Q: The target is a secreted protein from Mycobacterium, with this sequence: MHTRTRRAGYRAAFIAAMSTVATTGIATAGAEAGTTVVLDSKLRRCDFSLVSTVPMVPQSALGTGSVIVHSAGGKAIAEVHLSDAPEPGAHFDVGLIQEPRPGSGGCGPGDPGTAFSGMDTDPAGGATVTVSDTIRPGTTGVWVVIQRPNPHSQSPAEFYTSEFVAPV

The starting design is an 85-residue minibinder: GLSLEEKLYIYVRNYFHQNIAWRKVFGKEVNDKSLEEIALAAVSDPKTQLLKFAKFFGINPEDIDKEEFEKALEKTVKKVLKEFQ

The two are predicted to dock like this:
Amino acid sequence: MHTRTRRAGYRAAFIAAMSTVATTGIATAGAEAGTTVVLDSKLRRCDFSLVSTVPMVPQSALGTGSVIVHSAGGKAIAEVHLSDAPEPGAHFDVGLIQEPRPGSGGCGPGDPGTAFSGMDTDPAGGATVTVSDTIRPGTTGVWVVIQRPNPHSQSPAEFYTSEFVAPV
Amino acid sequence: GLSLEEKLYIYVRNYFHQNIAWRKVFGKEVNDKSLEEIALAAVSDPKTQLLKFAKFFGINPEDIDKEEFEKALEKTVKKVLKEFQ
């Protein structure tokens, strides 16, 4: 009857009872494709290479963030989460950037292999958005950038970047 | 320990370096006008700067006198701007 199992043994299952059993796969089988990426605040070029600037690099970010990256239907999909408690009701720009690409060619809104969206933090400083883009020929991965615009400067008031390029 | 003014000098120099690096990475000019814009941004939201400063040094922002911080920030930004120009 049931699976045995698998594994490490048995457990395998009966479930017969129960439990354990059989239906867990349905809930996970369809959803299990993502890569979780923690965001940091390191400055990176458009090819994801780290910019080496100063001995003590200031933290540009007041919050924390993460992204779940997966692909479906020929699209890269990034589910972005930010918690920035000091900044309730604030606007953030979010970019999904496909790699490989030149480090000097630009990766902003309107550039090939990029998709941008916006999100606003709620009263607790939380925000979520999903950004997707059609995977271009030759793309092997994607990363995410989040920026809080600064009305007095071309550089952002805060920025967050992926710790690594997620494969797609 | 370092005084508030000494910590602010370290912080503000790093703030300028980070903003300059960001502009260079994205092909923006770095000249006296852009340095003045960085200085203006540095002092235009002292609450945000206090929070970033506190995080930079790992101290409790509630232990920082807000009026003293704002005055020292403005003084330090003016000093550092001249060093980059």

Where do they meet?

A: Mostly on the target's loops. Binder helix 1 lies against target Leu43, the stretch from Val51 to Ser60, and Gln154 to Pro156. Helix 2 touches target His152, while helix 3 reaches target Ala61, Leu62, Pro86, Glu87 and Ala157. All structures here, and all effects of mutations on binding, are computed rather than measured. Each variant is compared with the parent, the best design so far.

Q: What does F56Y do? In binder helix 3, Phe56 rests on target Met56 and Pro58.

A: Predicted binding is essentially unchanged, so the parent stays. The tyrosine lies against target Val57 instead, perhaps trading one nonpolar contact for a comparable one.

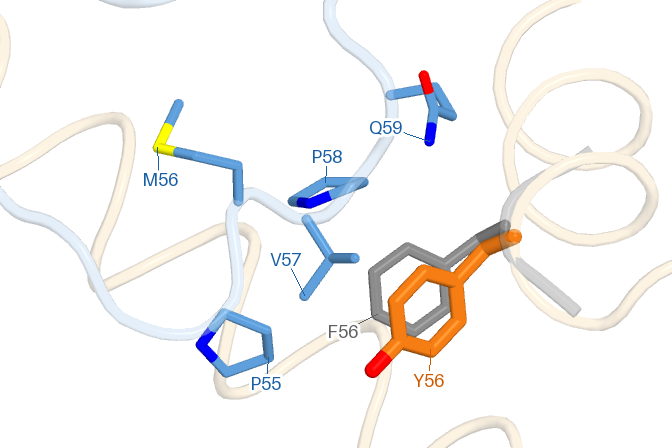
F56Y beside target Met56, Val57 and Pro58, with the old side chain gray, the new one orange and target residues blue. The close-ups each come from a single predicted structure, whose polar contacts are dashed; only those that persist from model to model count as bonds in the text.

Q: Binder Asn14, in helix 1, also touches target Met56 and Pro58. What about N14L?

A: Predicted affinity is about the same, and Asn14 is kept. Leucine touches target Pro55 and Pro58, but its greater hydrophobicity seems to add little.

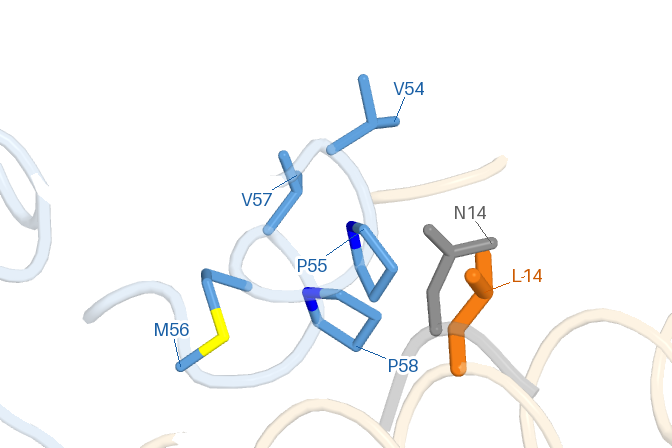
N14L with target Pro55, Met56 and Pro58.

Q: Thr48 in binder helix 3 hydrogen-bonds to target Glu87. How does T48H fare?

A: Predicted binding is improved, and this variant becomes the parent. Histidine hydrogen-bonds to target Glu87, Arg148 and Glu158 and fits against Ala157. Its ring can both donate and accept hydrogen bonds, which probably suits this cluster of mixed charges. Elsewhere, binder Asn19 and Lys55 gain contacts, while Ala41 and Phe56 lose some.

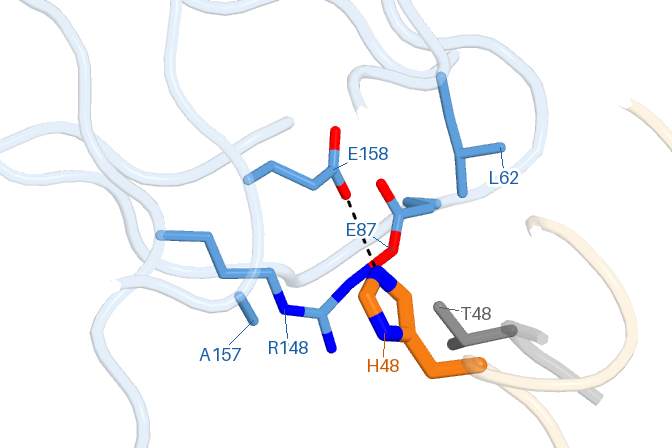
T48H among target Glu87, Arg148, Ala157 and Glu158.

Q: In that parent, Lys55 of helix 3 hydrogen-bonds to the backbone of target Ala61 and leans on Leu62. What happens with K55L?

A: It is a poorer predicted binder and is set aside. Leucine still meets target Leu62, but its side chain cannot make the hydrogen bond, a likely cause of the drop.

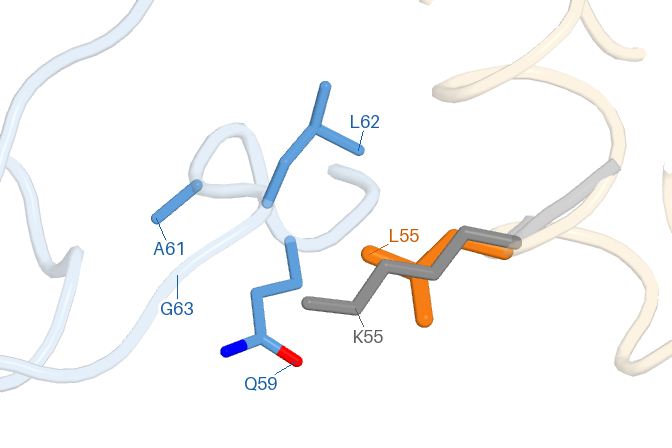
K55L near target Ala61 and Leu62.

Q: And N19D? Asn19, in binder helix 1, hydrogen-bonds to target Ser155 through both side chain and backbone.

A: The variant is about level by the score and is not adopted. Aspartate stays against target Ser155 and hydrogen-bonds to Ser153 instead, which may make up for the lost bonds.

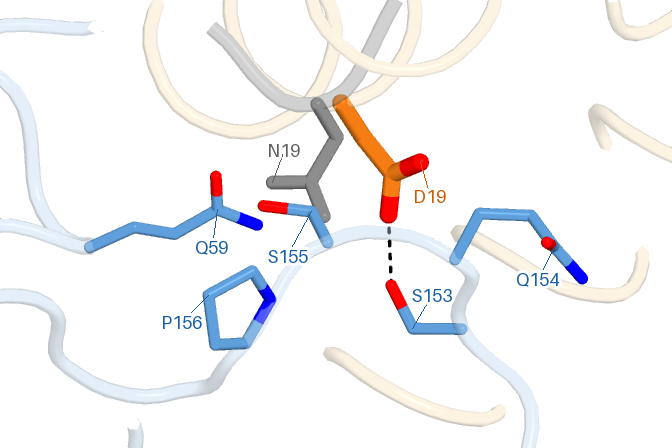
N19D with target Ser153 and Ser155.

Q: Binder His48 links target Glu87, Arg148 and Glu158. What does H48K do there?

A: Predicted affinity is lower, so histidine stays. Lysine forms a salt bridge with target Glu87 and touches Leu62, but it loses Glu158 and brings a positive charge close to Arg148. Pairing with one charge apparently cannot replace fitting the whole cluster.

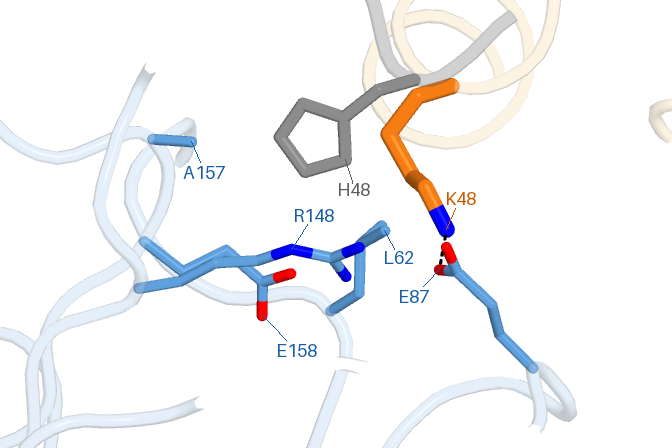
H48K among target Leu62, Glu87, Arg148 and Glu158.

Q: Ala21 in binder helix 1 only grazes target Leu43 and Thr53. What about A21S?

A: Predicted binding is sharply reduced, and Ala21 remains. Serine just brushes target Leu43, and the contacts do not explain so large an effect. A hydroxyl may be costly to bury here without a partner.

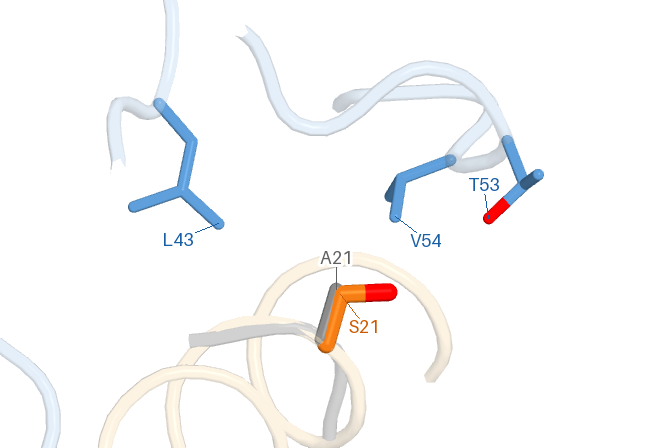
A21S near target Leu43, Thr53 and Val54.

Q: In binder helix 2, Leu40 sits against target His152. How does L40N compare?

A: Predicted binding hardly moves, and the parent stands. Asparagine has no lasting contact with the target, but binder Ala41 now settles against target His152, possibly compensating.

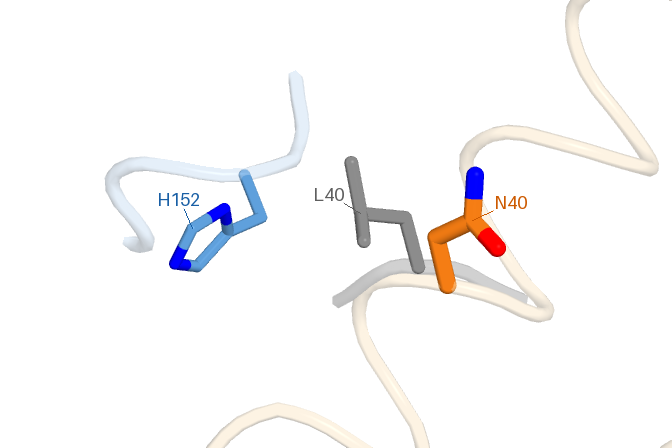
L40N with target His152.

Q: What does K55V do, at the binder lysine that meets target Ala61 and Leu62?

A: It is predicted to diminish binding greatly and is dropped. Valine touches target Gln59 in place of both. The missing hydrogen bond probably matters, and valine is also a weak helix former.

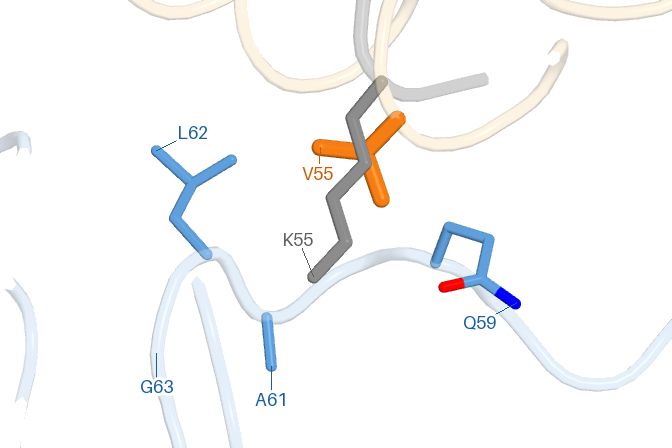
K55V near target Gln59, Ala61 and Leu62.

Q: The parent's Ala41, in helix 2, lightly touches target Asn150, His152 and Ser153. What about A41L?

A: This is a far poorer predicted binder, so alanine stays. Leucine presses on target Ser153, while in binder helix 1 Trp22 shifts its contacts and Asn19 loses part of its hold on target Ser155. The extra bulk may displace this target loop.

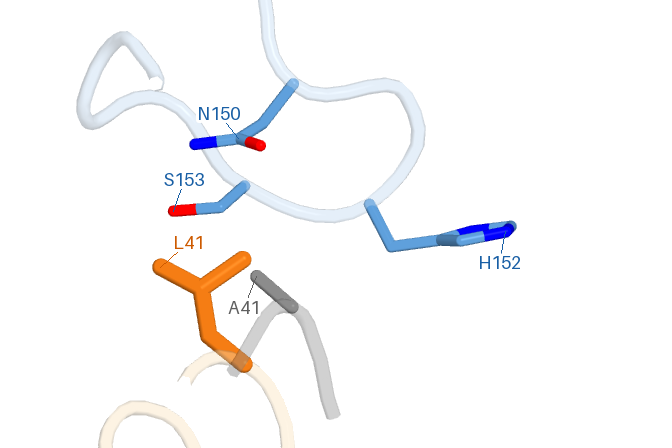
A41L beside target Asn150, His152 and Ser153.

Q: Leu51 in binder helix 3 rests on target Leu62. What happens with L51I?

A: Predicted affinity is much lower, and Leu51 is retained. Isoleucine touches both target Leu62 and Pro86, so lost contacts are no explanation. Its branch next to the backbone may fit poorly in this helix.

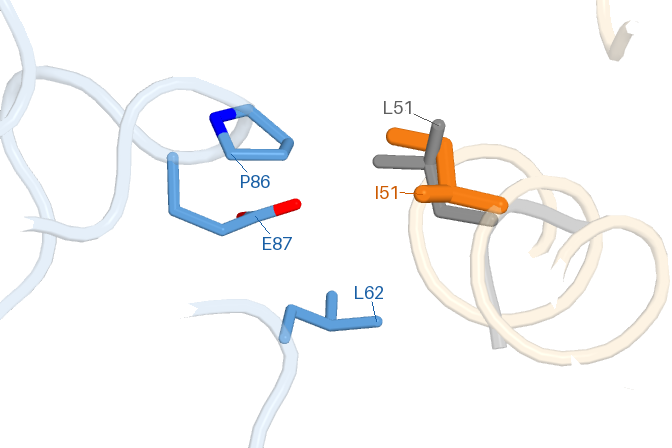
L51I with target Leu62, Pro86 and Glu87.

Q: And K55M, again at the binder lysine bonded to target Ala61?

A: It is far inferior by the score and is not kept. Methionine is long and flexible like lysine and still reaches target Leu62, but it makes no bond to Ala61. Leucine and valine share that loss, which points to lysine's amino group as the important feature.

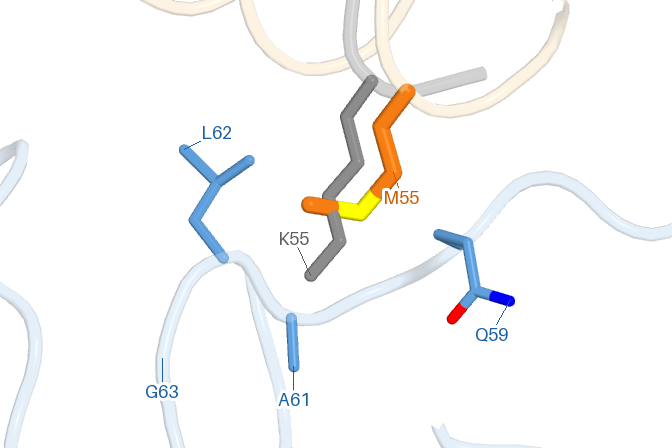
K55M near target Ala61 and Leu62.

Q: How does L51A fare, where the binder's leucine meets target Leu62?

A: Predicted binding is roughly unchanged, leaving the parent in place. Alanine still touches target Leu62. Taken with isoleucine, this suggests that shape matters more here than bulk.

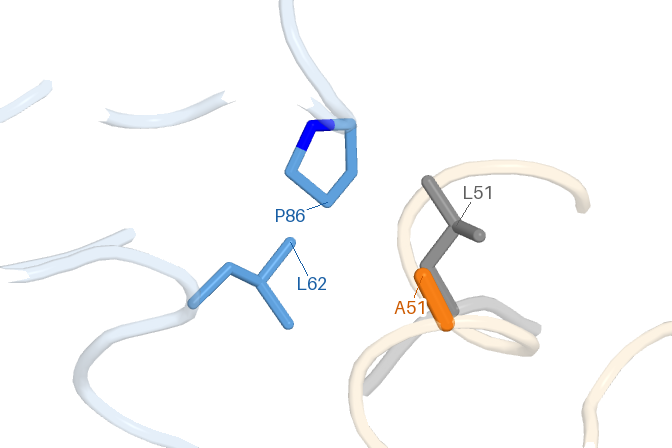
L51A with target Leu62 and Pro86.

Q: Lys28, in a binder loop, lies against target Gln154. What does K28S do?

A: It makes little difference to predicted affinity, so Lys28 stays. Serine hydrogen-bonds to the same glutamine, apparently an even exchange.

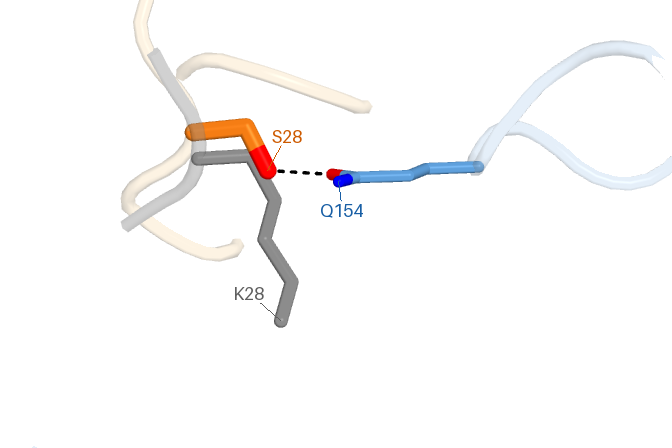
K28S beside target Gln154.

Q: What about N19A, at the binder asparagine bonded to target Ser155?

A: It is a comparable predicted binder and is not carried forward. Alanine keeps the backbone hydrogen bond to target Ser155. Since aspartate is tolerated too, the asparagine side chain seems dispensable.

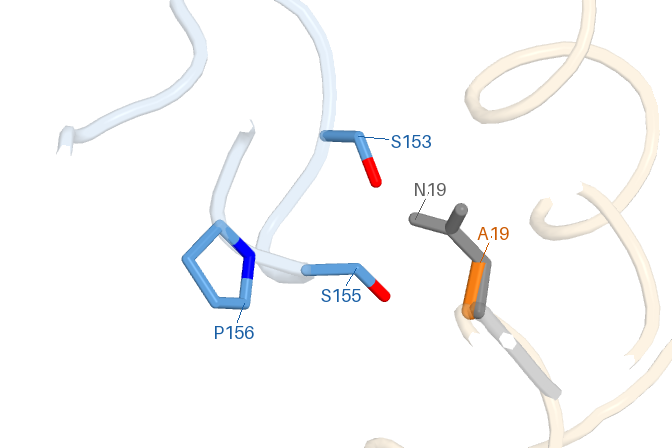
N19A with target Ser153, Ser155 and Pro156.

Q: In the parent, Gln18 of helix 1 makes only glancing contact with target Pro58 and Ser60. How does Q18W compare?

A: It is predicted to boost binding and joins T48H in the new parent. Tryptophan nestles against target Val54, Val57, Pro156 and Phe159, and its broad ring probably covers a hydrophobic patch that glutamine leaves open. Binder Tyr11 also reaches target Pro58, and binder Trp22 gains contact with target Phe159 and a hydrogen bond to Gln147.

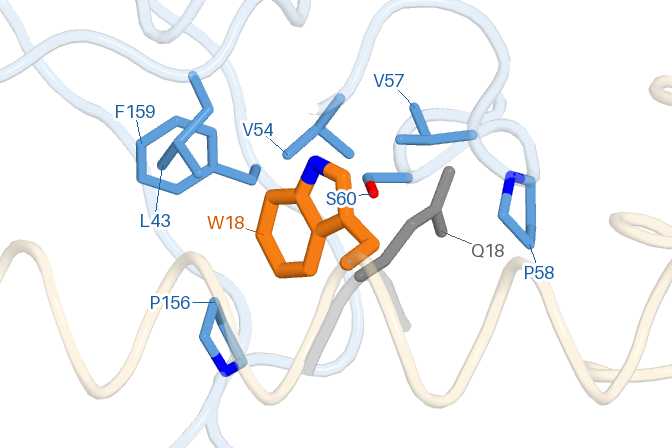
Q18W among target Val54, Val57, Pro156 and Phe159.

Q: Ile59, in a binder loop, has no consistent contact with the target. What does I59L do?

A: Predicted binding is about the same, and Ile59 stays. Leucine does not engage the target either, which likely explains the result.

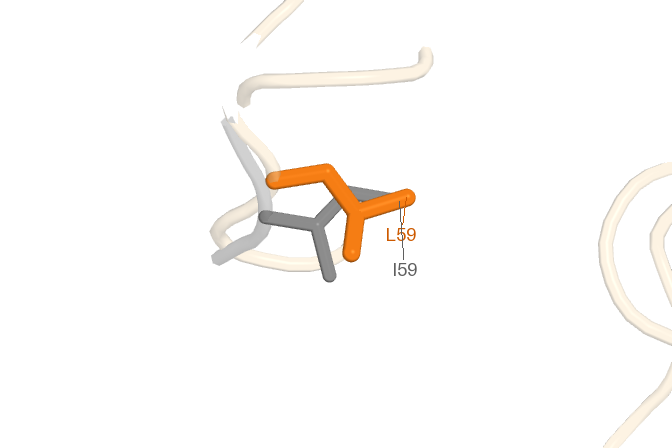
I59L, with no target residue close enough to be drawn.

Q: Which design is best overall?

A: The one carrying Q18W+T48H, a far better predicted binder than the start, with a confidently modelled interface. Its sequence is: GLSLEEKLYIYVRNYFHWNIAWRKVFGKEVNDKSLEEIALAAVSDPKHQLLKFAKFFGINPEDIDKEEFEKALEKTVKKVLKEFQ

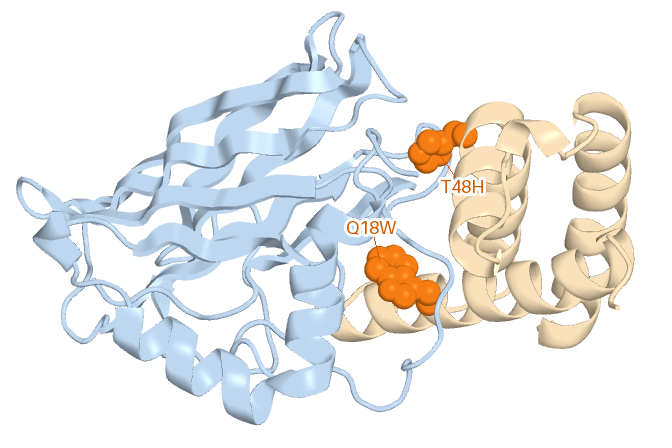
The final complex, with the target pale blue, the binder pale orange and the Q18W+T48H side chains as orange spheres.

Q: What does this target want from a binder?

A: The predictions favor large aromatic side chains on binder helix 1, with Trp18 and Trp22 together covering target Leu43, Val54, Val57, Pro156 and Phe159. On helix 3 they favor well-placed polar groups: His48 for the target's Glu87, Arg148 and Glu158 cluster, and Lys55 for the backbone of target Ala61.

They also favor keeping alanine at binder positions 21 and 41, however slight its contacts look. They argue against serine at 21, leucine at 41, lysine at 48, isoleucine at 51 and nonpolar replacements at 55. Binder positions 14, 19, 28, 40, 56 and 59 tolerate the mutations tried, as does 51 with alanine, but with no predicted gain.